# Redesigning a minibinder against a DUF5753 domain-containing protein

Target, a DUF5753 domain-containing protein: MYAYECRAVPGLLQPEGYARAVFERNLPPLAQEQIERQVCARLERQDLLASQPNTAFSFVIEQGVLERRVGGTTVAGEVIDHLLRVGQRHNIEIQLMPLQQEDHCGIEGHMYLAETPTHQWIGYTEGQRSSNLITAPNDLSVLLQRYGKLRSQALDCRATVSLLEQMRGAL

Starting binder: SAKIRVIKLSDDTVIIEYEIDGKTYEVTLDAKVTKDGDNYNLEYLGDYDRDKLIDFLPAIISQ

Structure prediction before any mutation:
């Protein structure tokens, strides 16, 4: 699975404090019982990540997503610590896109790309009130090209860990 | 193996059923579904079930 995020930490990589901070800031406001249900449901669905040790995961996250410190400095620290821990798994690659990328090819927004067991690709993109489930071969080819470029433009995994550690120390 | 089935119950509600390794999962979306060629547009009508589909994409991928 490939995921490029420029707005928020990917849902599969969100620690509880971050997931809660996102739902608490939702507009229209959610009831407290809805917030608790949505946080629990998101964390429960992350167990699916742990159940697929043979599936390759690649995440490209904009550095700016982390710099916003959604939820405050304590939550920002939880996010960084979680990314460092999850990124130690050999099937999970986490890369940061640096703040300064002059040739950035991802200005159209986030994307998710997944390969099915039958080796067919599906894409997923999301706007504010709508989303697209993408199965058209020509559209998938474009998104795969864009993801390949984003992965190449992002910091490599080692440089990403160094930057995450620097950001953690500055909190 | 994973299978995805989209079931439209009404103009305002969509059920997405999927199966992973013989286990069935279901997500209910308050969304209007429009097909555009081989693509599907989901126009959300209610609260926040959209994130549920993203969270299940890894579960659709086997091995």
């Amino acid at each position: 699975m490939y995921a490029y995020e420029c707005r928020a930490v990917p849902g599969l990589l969100q620690p509880e404090g971050y997931a809660r901070a996102v739902f608490e800031r939702n507009l229209p406001p959610l009831a407290q019982e809805q917030i608790e249900r949505q946080v629990c449901a998101r964390l429960e669905r992350q167990d699916l990540l742990a159940s697929q040790p043979n599936t390759a995961f690649s995440f490209v996250i904009e550095q700016g997503v982390l710099e916003r410190r959604v939820g405050g400095t304590t939550v920002a620290g939880e996010v960084i610590d979680h990314l460092l821990r999850v990124g130690q798994r050999h099937n999970i690659e986490i890369q940061l896109m640096p703040l300064q990328q002059e040739d950035h090819c991802g200005i159209e927004g986030h994307m998710y790309l997944a390969e099915t067991p039958t080796h067919q690709w599906i894409g997923y993109t999301e706007g504010q009130r709508s989303s697209n489930l993408i199965t058209a071969p020509n559209d998938l080819s474009v998104l795969l090209q864009r993801y390949g470029k984003l992965r190449s433009q992002a910091l490599d995994c080692r440089a990403t860990v160094s930057l995450l550690e620097q950001m953690r120390g500055a909190l | 193996s994973a299978k995805i089935r989209v079931i439209k119950l009404s103009d305002d509600t969509v059920i997405i059923e999927y199966e992973i390794d013989g286990k069935t999962y279901e997500v209910t979306l308050d969304a209007k579904v429009t097909k555009d060629g081989d693509n599907y547009n989901l126009e959300y009508l209610g609260d926040y079930d959209r994130d549920k589909l993203i969270d299940f994409l890894p579960a659709i991928i086997s091995q």

Every structure and effect described here is predicted, and none comes from measurement.

## Round 1

Threonine in place of binder Asp38, lysine in place of Tyr48 and phenylalanine in place of Leu57 are predicted to preserve affinity relative to the starting design, our first reference. Asp38 originally hydrogen-bonds through its backbone to target Thr135, and Leu57 rests on target Tyr124. The variant cannot be placed reliably, so its contacts are uncertain. The reference stays.

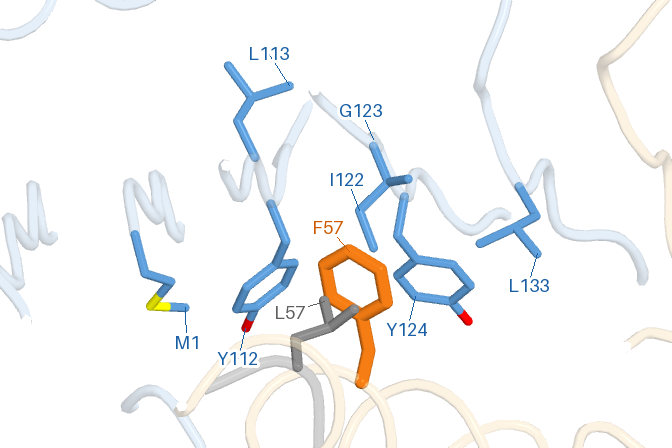
Phenylalanine in place of binder Leu57 near target Ile122 and Tyr124, with the old side chain gray, the new one orange and target residues blue. Each close-up shows one of several predicted models, with close polar atoms joined by dashes; only those that persist from model to model count as bonds in the text.

## Round 2

Isoleucine in place of binder Asn41, with glutamate in place of Tyr48, is computed to favor binding. Position 41 loses its hydrogen bond to target Asn132, and Glu48 only grazes target Arg45. The binder shifts, bringing its Ile4 and Ile16 against target Ile122 and Leu133. This hydrophobic packing may explain the gain, and the pair becomes the reference.

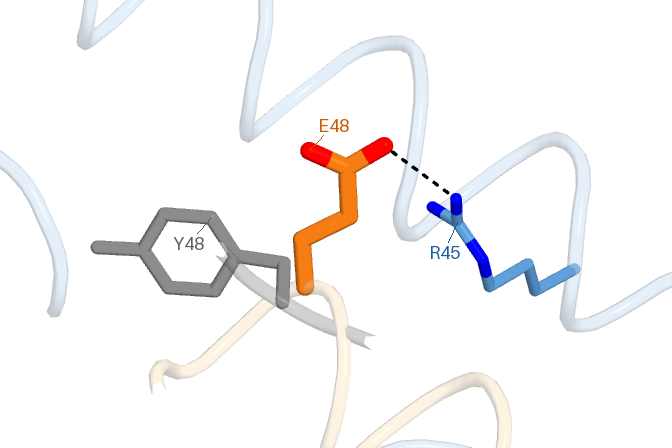
Glutamate in place of binder Tyr48 near target Arg45, with the old binder overlaid on the new pose.

## Round 3

With tryptophan in place of binder Ile54, aspartate in place of Leu57 and methionine in place of Ile60, the predicted verdict is detrimental. Trp54 keeps target Tyr112 and Tyr124 as partners, but the pose moves, and helix positions 57 and 60 leave target Ile122 and Thr116. Putting a charge on a hydrophobic face plausibly contributes. All three are dropped.

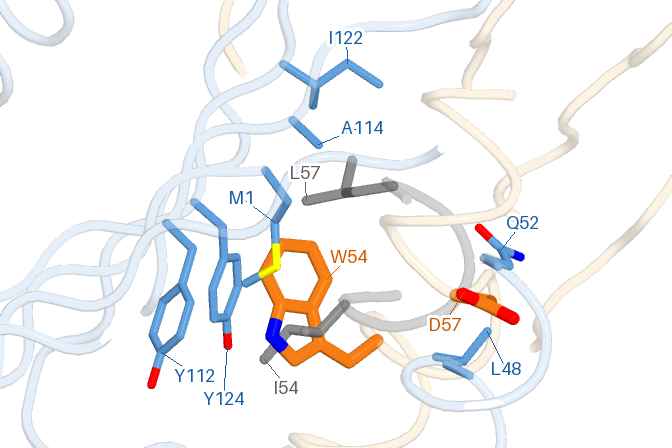
Tryptophan in place of binder Ile54 and aspartate in place of Leu57, with target Leu48, Tyr112, Ile122 and Tyr124.

## Round 4

Glutamate in place of binder Pro58 is predicted to make the design superior to the reference in binding the target. Proline touches target Met1, Leu48 and Phe57, whereas glutamate lies against target Leu12. These contacts do not explain the gain, though restoring a backbone NH may suit the binder's helix. Glu58 is carried forward.

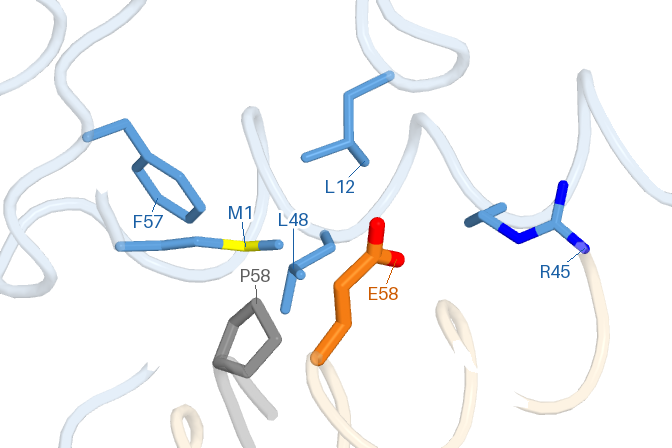
Glutamate in place of binder Pro58, with target Met1, Leu12, Arg45, Leu48 and Phe57.

## Round 5

Glutamate in place of both binder Asp38 and Ser62, arginine in place of Lys52 and serine in place of Glu58 are predicted to leave affinity about level. Position 38 keeps its contacts, and position 52 still has no steady partner. Ser58 trades target Leu12 for a backbone hydrogen bond to target Gln52, while position 62 moves from Gln52 to target Pro117. The reference stands.

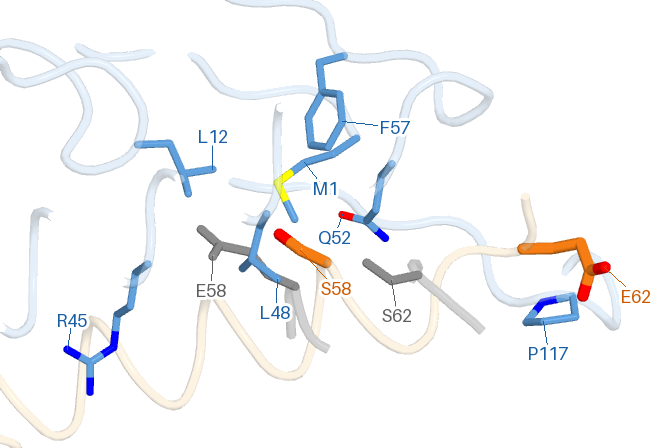
Serine in place of binder Glu58 and glutamate in place of Ser62, with target Leu12, Gln52 and Pro117.

## Round 6

Glutamate in place of binder Asp38, methionine in place of Leu53 and aspartate in place of Ala59 are together favorable for predicted binding. Glu38 contacts the target as before. Flexible Met53 reaches target Leu133 as well as Tyr124, and Asp59 forms a salt bridge with target Arg45, where alanine had no steady contact. Either addition could help, and all three changes enter the reference.

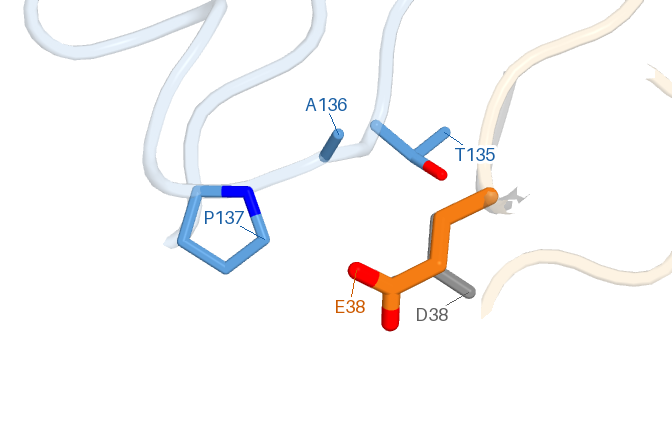
Glutamate in place of binder Asp38 beside target Thr135, Ala136 and Pro137.

## Round 7

For asparagine in place of binder Tyr44, the computed verdict is beneficial. This loop position gives up a hydrogen bond to target Tyr124 and packing on target Ser131. However, binder Leu42 and Leu45 now pack on Ser131 and Tyr124 respectively, so removing the ring may let its neighbors settle closer. Asn44 is kept.

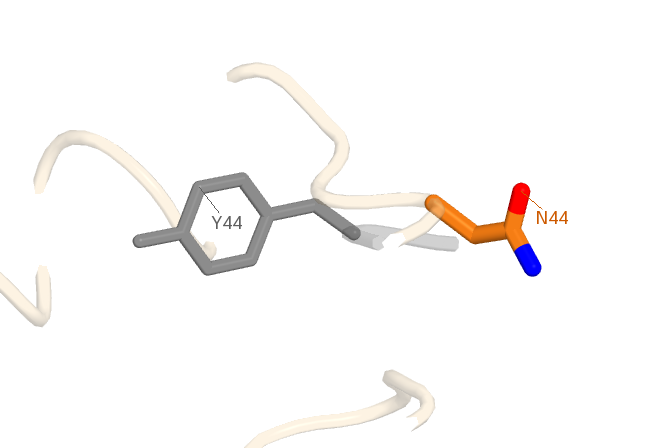
Asparagine in place of binder Tyr44, with the old binder overlaid on the new pose and no target residue close enough to draw.

## Round 8

Methionine in place of binder Phe56 is expected to leave binding on par with the reference. Phenylalanine only brushes target Ile122, and methionine only brushes target Leu133, suggesting that this helix position contributes little directly. Phe56 remains.

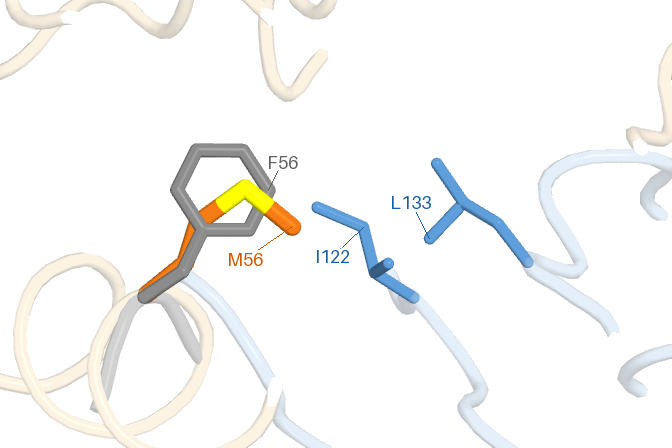
Methionine in place of binder Phe56 near target Ile122 and Leu133.

## Round 9

Leucine in place of binder Asp21, with aspartate in place of Glu58, is predicted to reduce affinity sharply. Loop position 21 has little contact either way. In the current reference, Glu58 packs on target Met1, Leu12 and Leu48 and forms a salt bridge with Arg45. Aspartate retains only Leu48 and adds a hydrogen bond to target Tyr112, so its shorter reach may be costly. Neither change is kept.

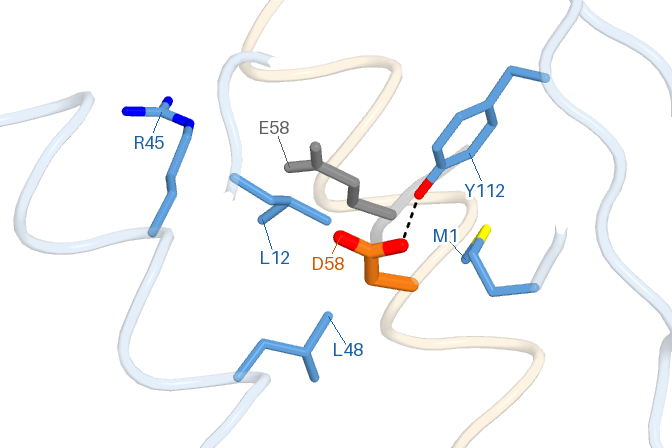
Aspartate in place of binder Glu58, with target Met1, Leu12, Arg45, Leu48 and Tyr112.

## Round 10

Serine in place of binder Glu58, this time alone, is unfavorable for modelled binding. Serine loses the salt bridge to target Arg45 and only skims target Met1, Leu12 and Leu48. Glutamate's length and charge both appear useful, and round 5's different background or accompanying changes may have masked this cost. Glu58 stays.

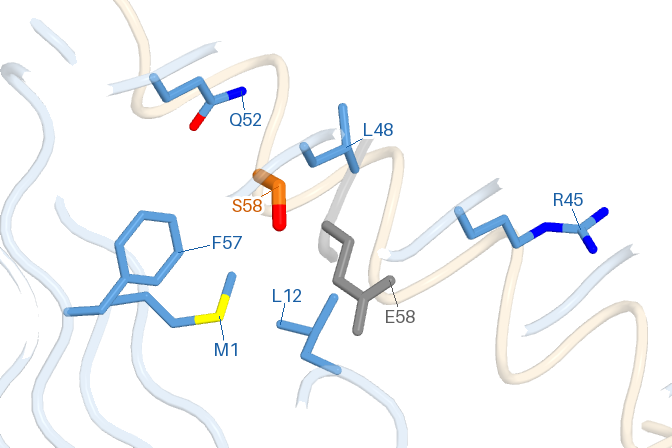
Serine in place of binder Glu58, with target Met1, Leu12, Arg45 and Leu48.

## Round 11

Valine in place of binder Ile16, glutamate in place of Asp47, leucine in place of Met53 and proline in place of Glu58 draw a strongly detrimental prediction. Val16 and Leu53 keep their target partners, Leu133 and Tyr124, and Glu47 gains a salt bridge with target Arg42. Pro58 packs on target Met1 and Phe57 but cannot pair with Arg45, making it a likely contributor given round 4. The set is discarded.

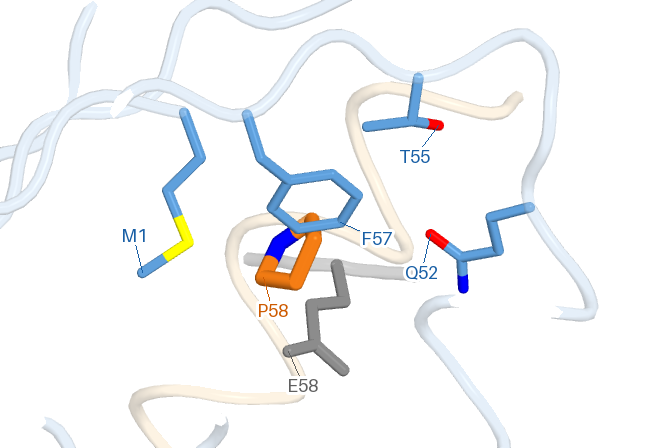
Proline in place of binder Glu58 near target Met1 and Phe57, with the old binder overlaid on the new pose.

## Round 12

Phenylalanine in place of binder Leu42, threonine in place of Asp51 and arginine in place of Gln63 leave computed binding comparable to the reference. Strand position 42 loses target Tyr124 but keeps its backbone pairing with target Ser131. Thr51 gives up the salt bridge to target Arg42, and position 63 stays on target Pro117. That bridge seems dispensable in this combination. The reference is unchanged.

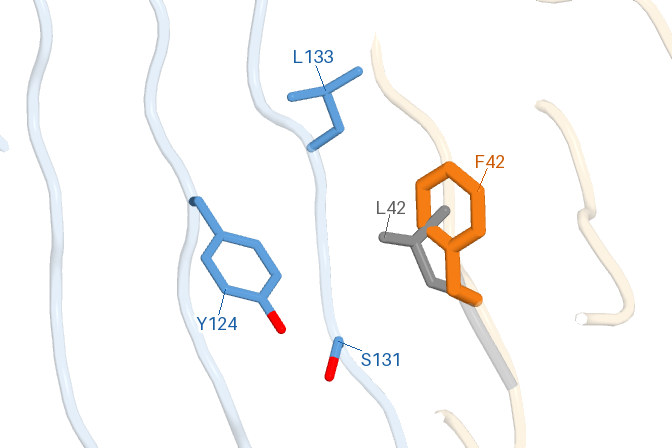
Phenylalanine in place of binder Leu42, with target Tyr124, Ser131 and Leu133.

## Round 13

Arginine in place of both binder Asp21 and Gln63, threonine in place of Gly46 and lysine in place of Ser62 are predicted to enhance affinity. Positions 21 and 46 remain peripheral. Lys62 packs on target Leu48 and Gln52, which serine hardly reached, and the Arg63 backbone hydrogen-bonds to Gln52. Better anchoring of the binder's tail may be responsible. This becomes the reference.

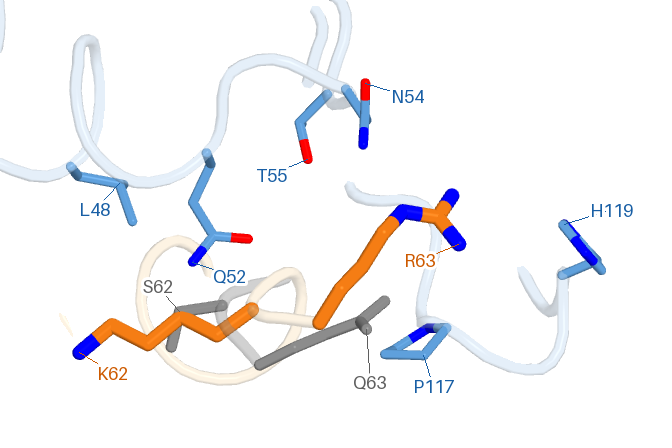
Arginine in place of binder Gln63 and lysine in place of Ser62, with target Leu48, Gln52 and Pro117.

## Round 14

Tyrosine in place of both binder Ala2 and Asp55, with serine in place of Leu42, is computed to be highly unfavorable for binding. Tyr2 swaps a backbone hydrogen bond to target Gln120 for packing on Gln120 and Ile122. Ser42 keeps its backbone pairing with target Ser131 but no longer packs there, and neutral Tyr55 loses the salt bridge to target Arg45. Any of these losses could matter, and all three changes are dropped.

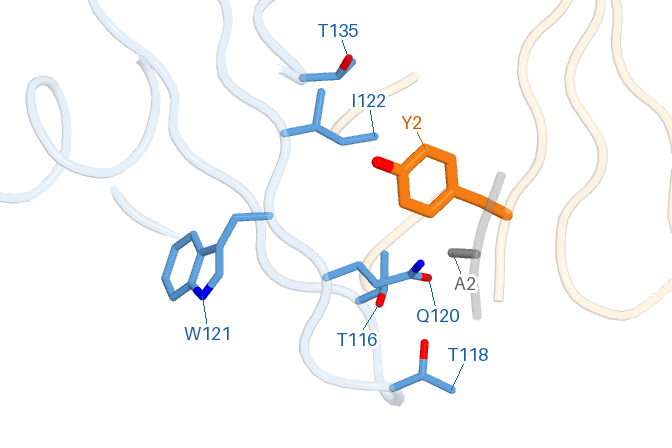
Tyrosine in place of binder Ala2 near target Gln120 and Ile122.

## Round 15

For leucine in place of binder Asp51, the predicted verdict is detrimental. Leucine exchanges the salt bridge with target Arg42 for packing on target Phe23, and both ends of the binder lose backbone hydrogen bonds to the target. Since threonine was tolerated in round 12, the cost may reflect a larger nonpolar group at a polar site as well as the missing charge. Asp51 stays.

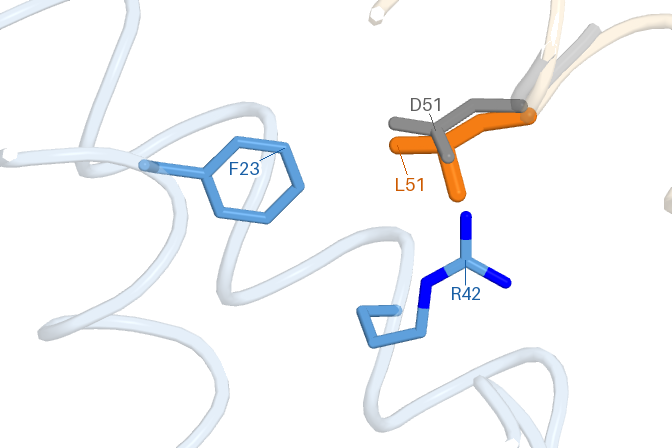
Leucine in place of binder Asp51, with target Phe23 and Arg42.

## Round 16

Glutamine in place of binder Arg63 is expected to match the reference in binding. Packing on target Pro117 disappears, but the hydrogen bond to target Gln52 survives, as it uses the binder's backbone. The gain in round 13 therefore probably does not depend on this arginine. The reference keeps Arg63.

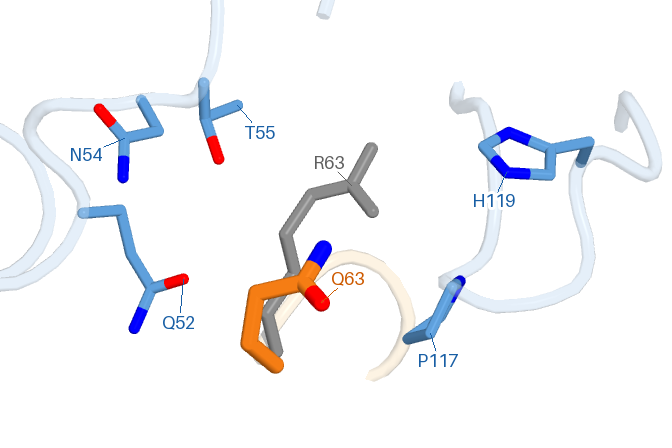
Glutamine in place of binder Arg63 near target Gln52 and Pro117.

## Round 17

Aspartate in place of binder Glu38, histidine in place of Asn39, proline in place of Asp51 and isoleucine in place of Leu57 are predicted to lower affinity greatly. Asp38 sits near the like charge of target Asp139. His39 bonds to target Asn132 but forfeits asparagine's hydrogen bonds to target Thr135, Ala136 and Asp139. Pro51 loses the bridge to target Arg42, and Ile57 loses target Ala114. The causes cannot be separated, and nothing is carried forward.

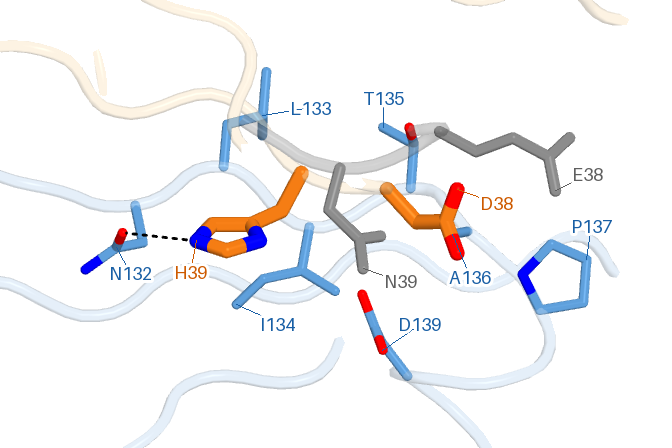
Histidine in place of binder Asn39 and aspartate in place of Glu38, with target Asn132, Thr135, Ala136 and Asp139.

## Round 18

Threonine in place of binder Glu38 is neutral for predicted binding. Packing on target Ala136 is lost, but the backbone hydrogen bond to target Thr135 persists, suggesting that the backbone matters most here. Glu38 remains.

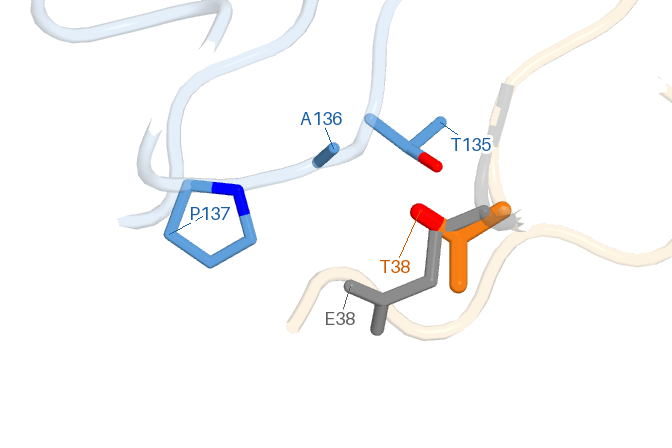
Threonine in place of binder Glu38 beside target Thr135, Ala136 and Pro137.

## The resulting design

The best design is that of round 13, which combines the changes from rounds 2, 4, 6, 7 and 13. Its interface is modelled with confidence, and it is predicted to bind far better than the starting design.

Final binder: SAKIRVIKLSDDTVIIEYEIRGKTYEVTLDAKVTKDGENYILENLTDEDRDKMIDFLEDIIKR

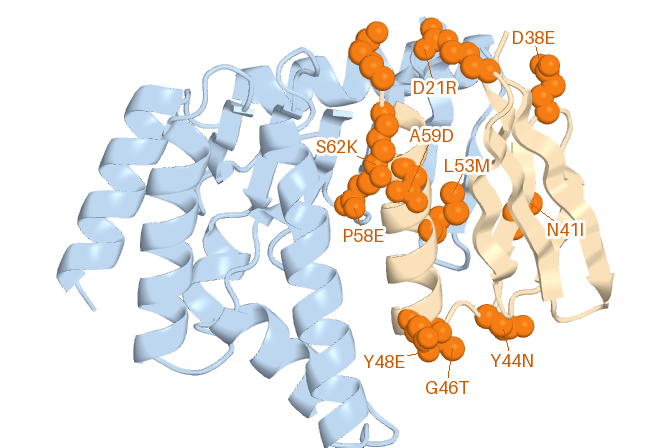
The final complex, with the target pale blue, the binder pale orange and side chains that differ from the start as orange spheres.

## What this target wants

The predictions favor a binder strand whose Tyr40 and Leu42 pair by backbone with target Leu133 and Ser131, while Asn39 hydrogen-bonds to target Thr135, Ala136 and Asp139. Alongside it, hydrophobic binder residues 53, 54, 57, 60 and 61 cover a surface that includes target Tyr112, Ala114, Ile122 and Tyr124.

Acidic binder residues 51, 55, 58 and 59 complement target Arg42 and Arg45. The clearest preference is for glutamate at 58, long enough both to pack and to form a salt bridge. Asparagine is favored over tyrosine at binder position 44, and Lys62 may help anchor the tail. Positions 38, 56 and 63 tolerate some variation.

The predictions argue against serine or proline at binder position 58 and leucine at 51. With less certainty, because these appear only alongside other changes, they also discourage aspartate at 57 or 58, histidine at 39, serine at 42 and tyrosine at 55.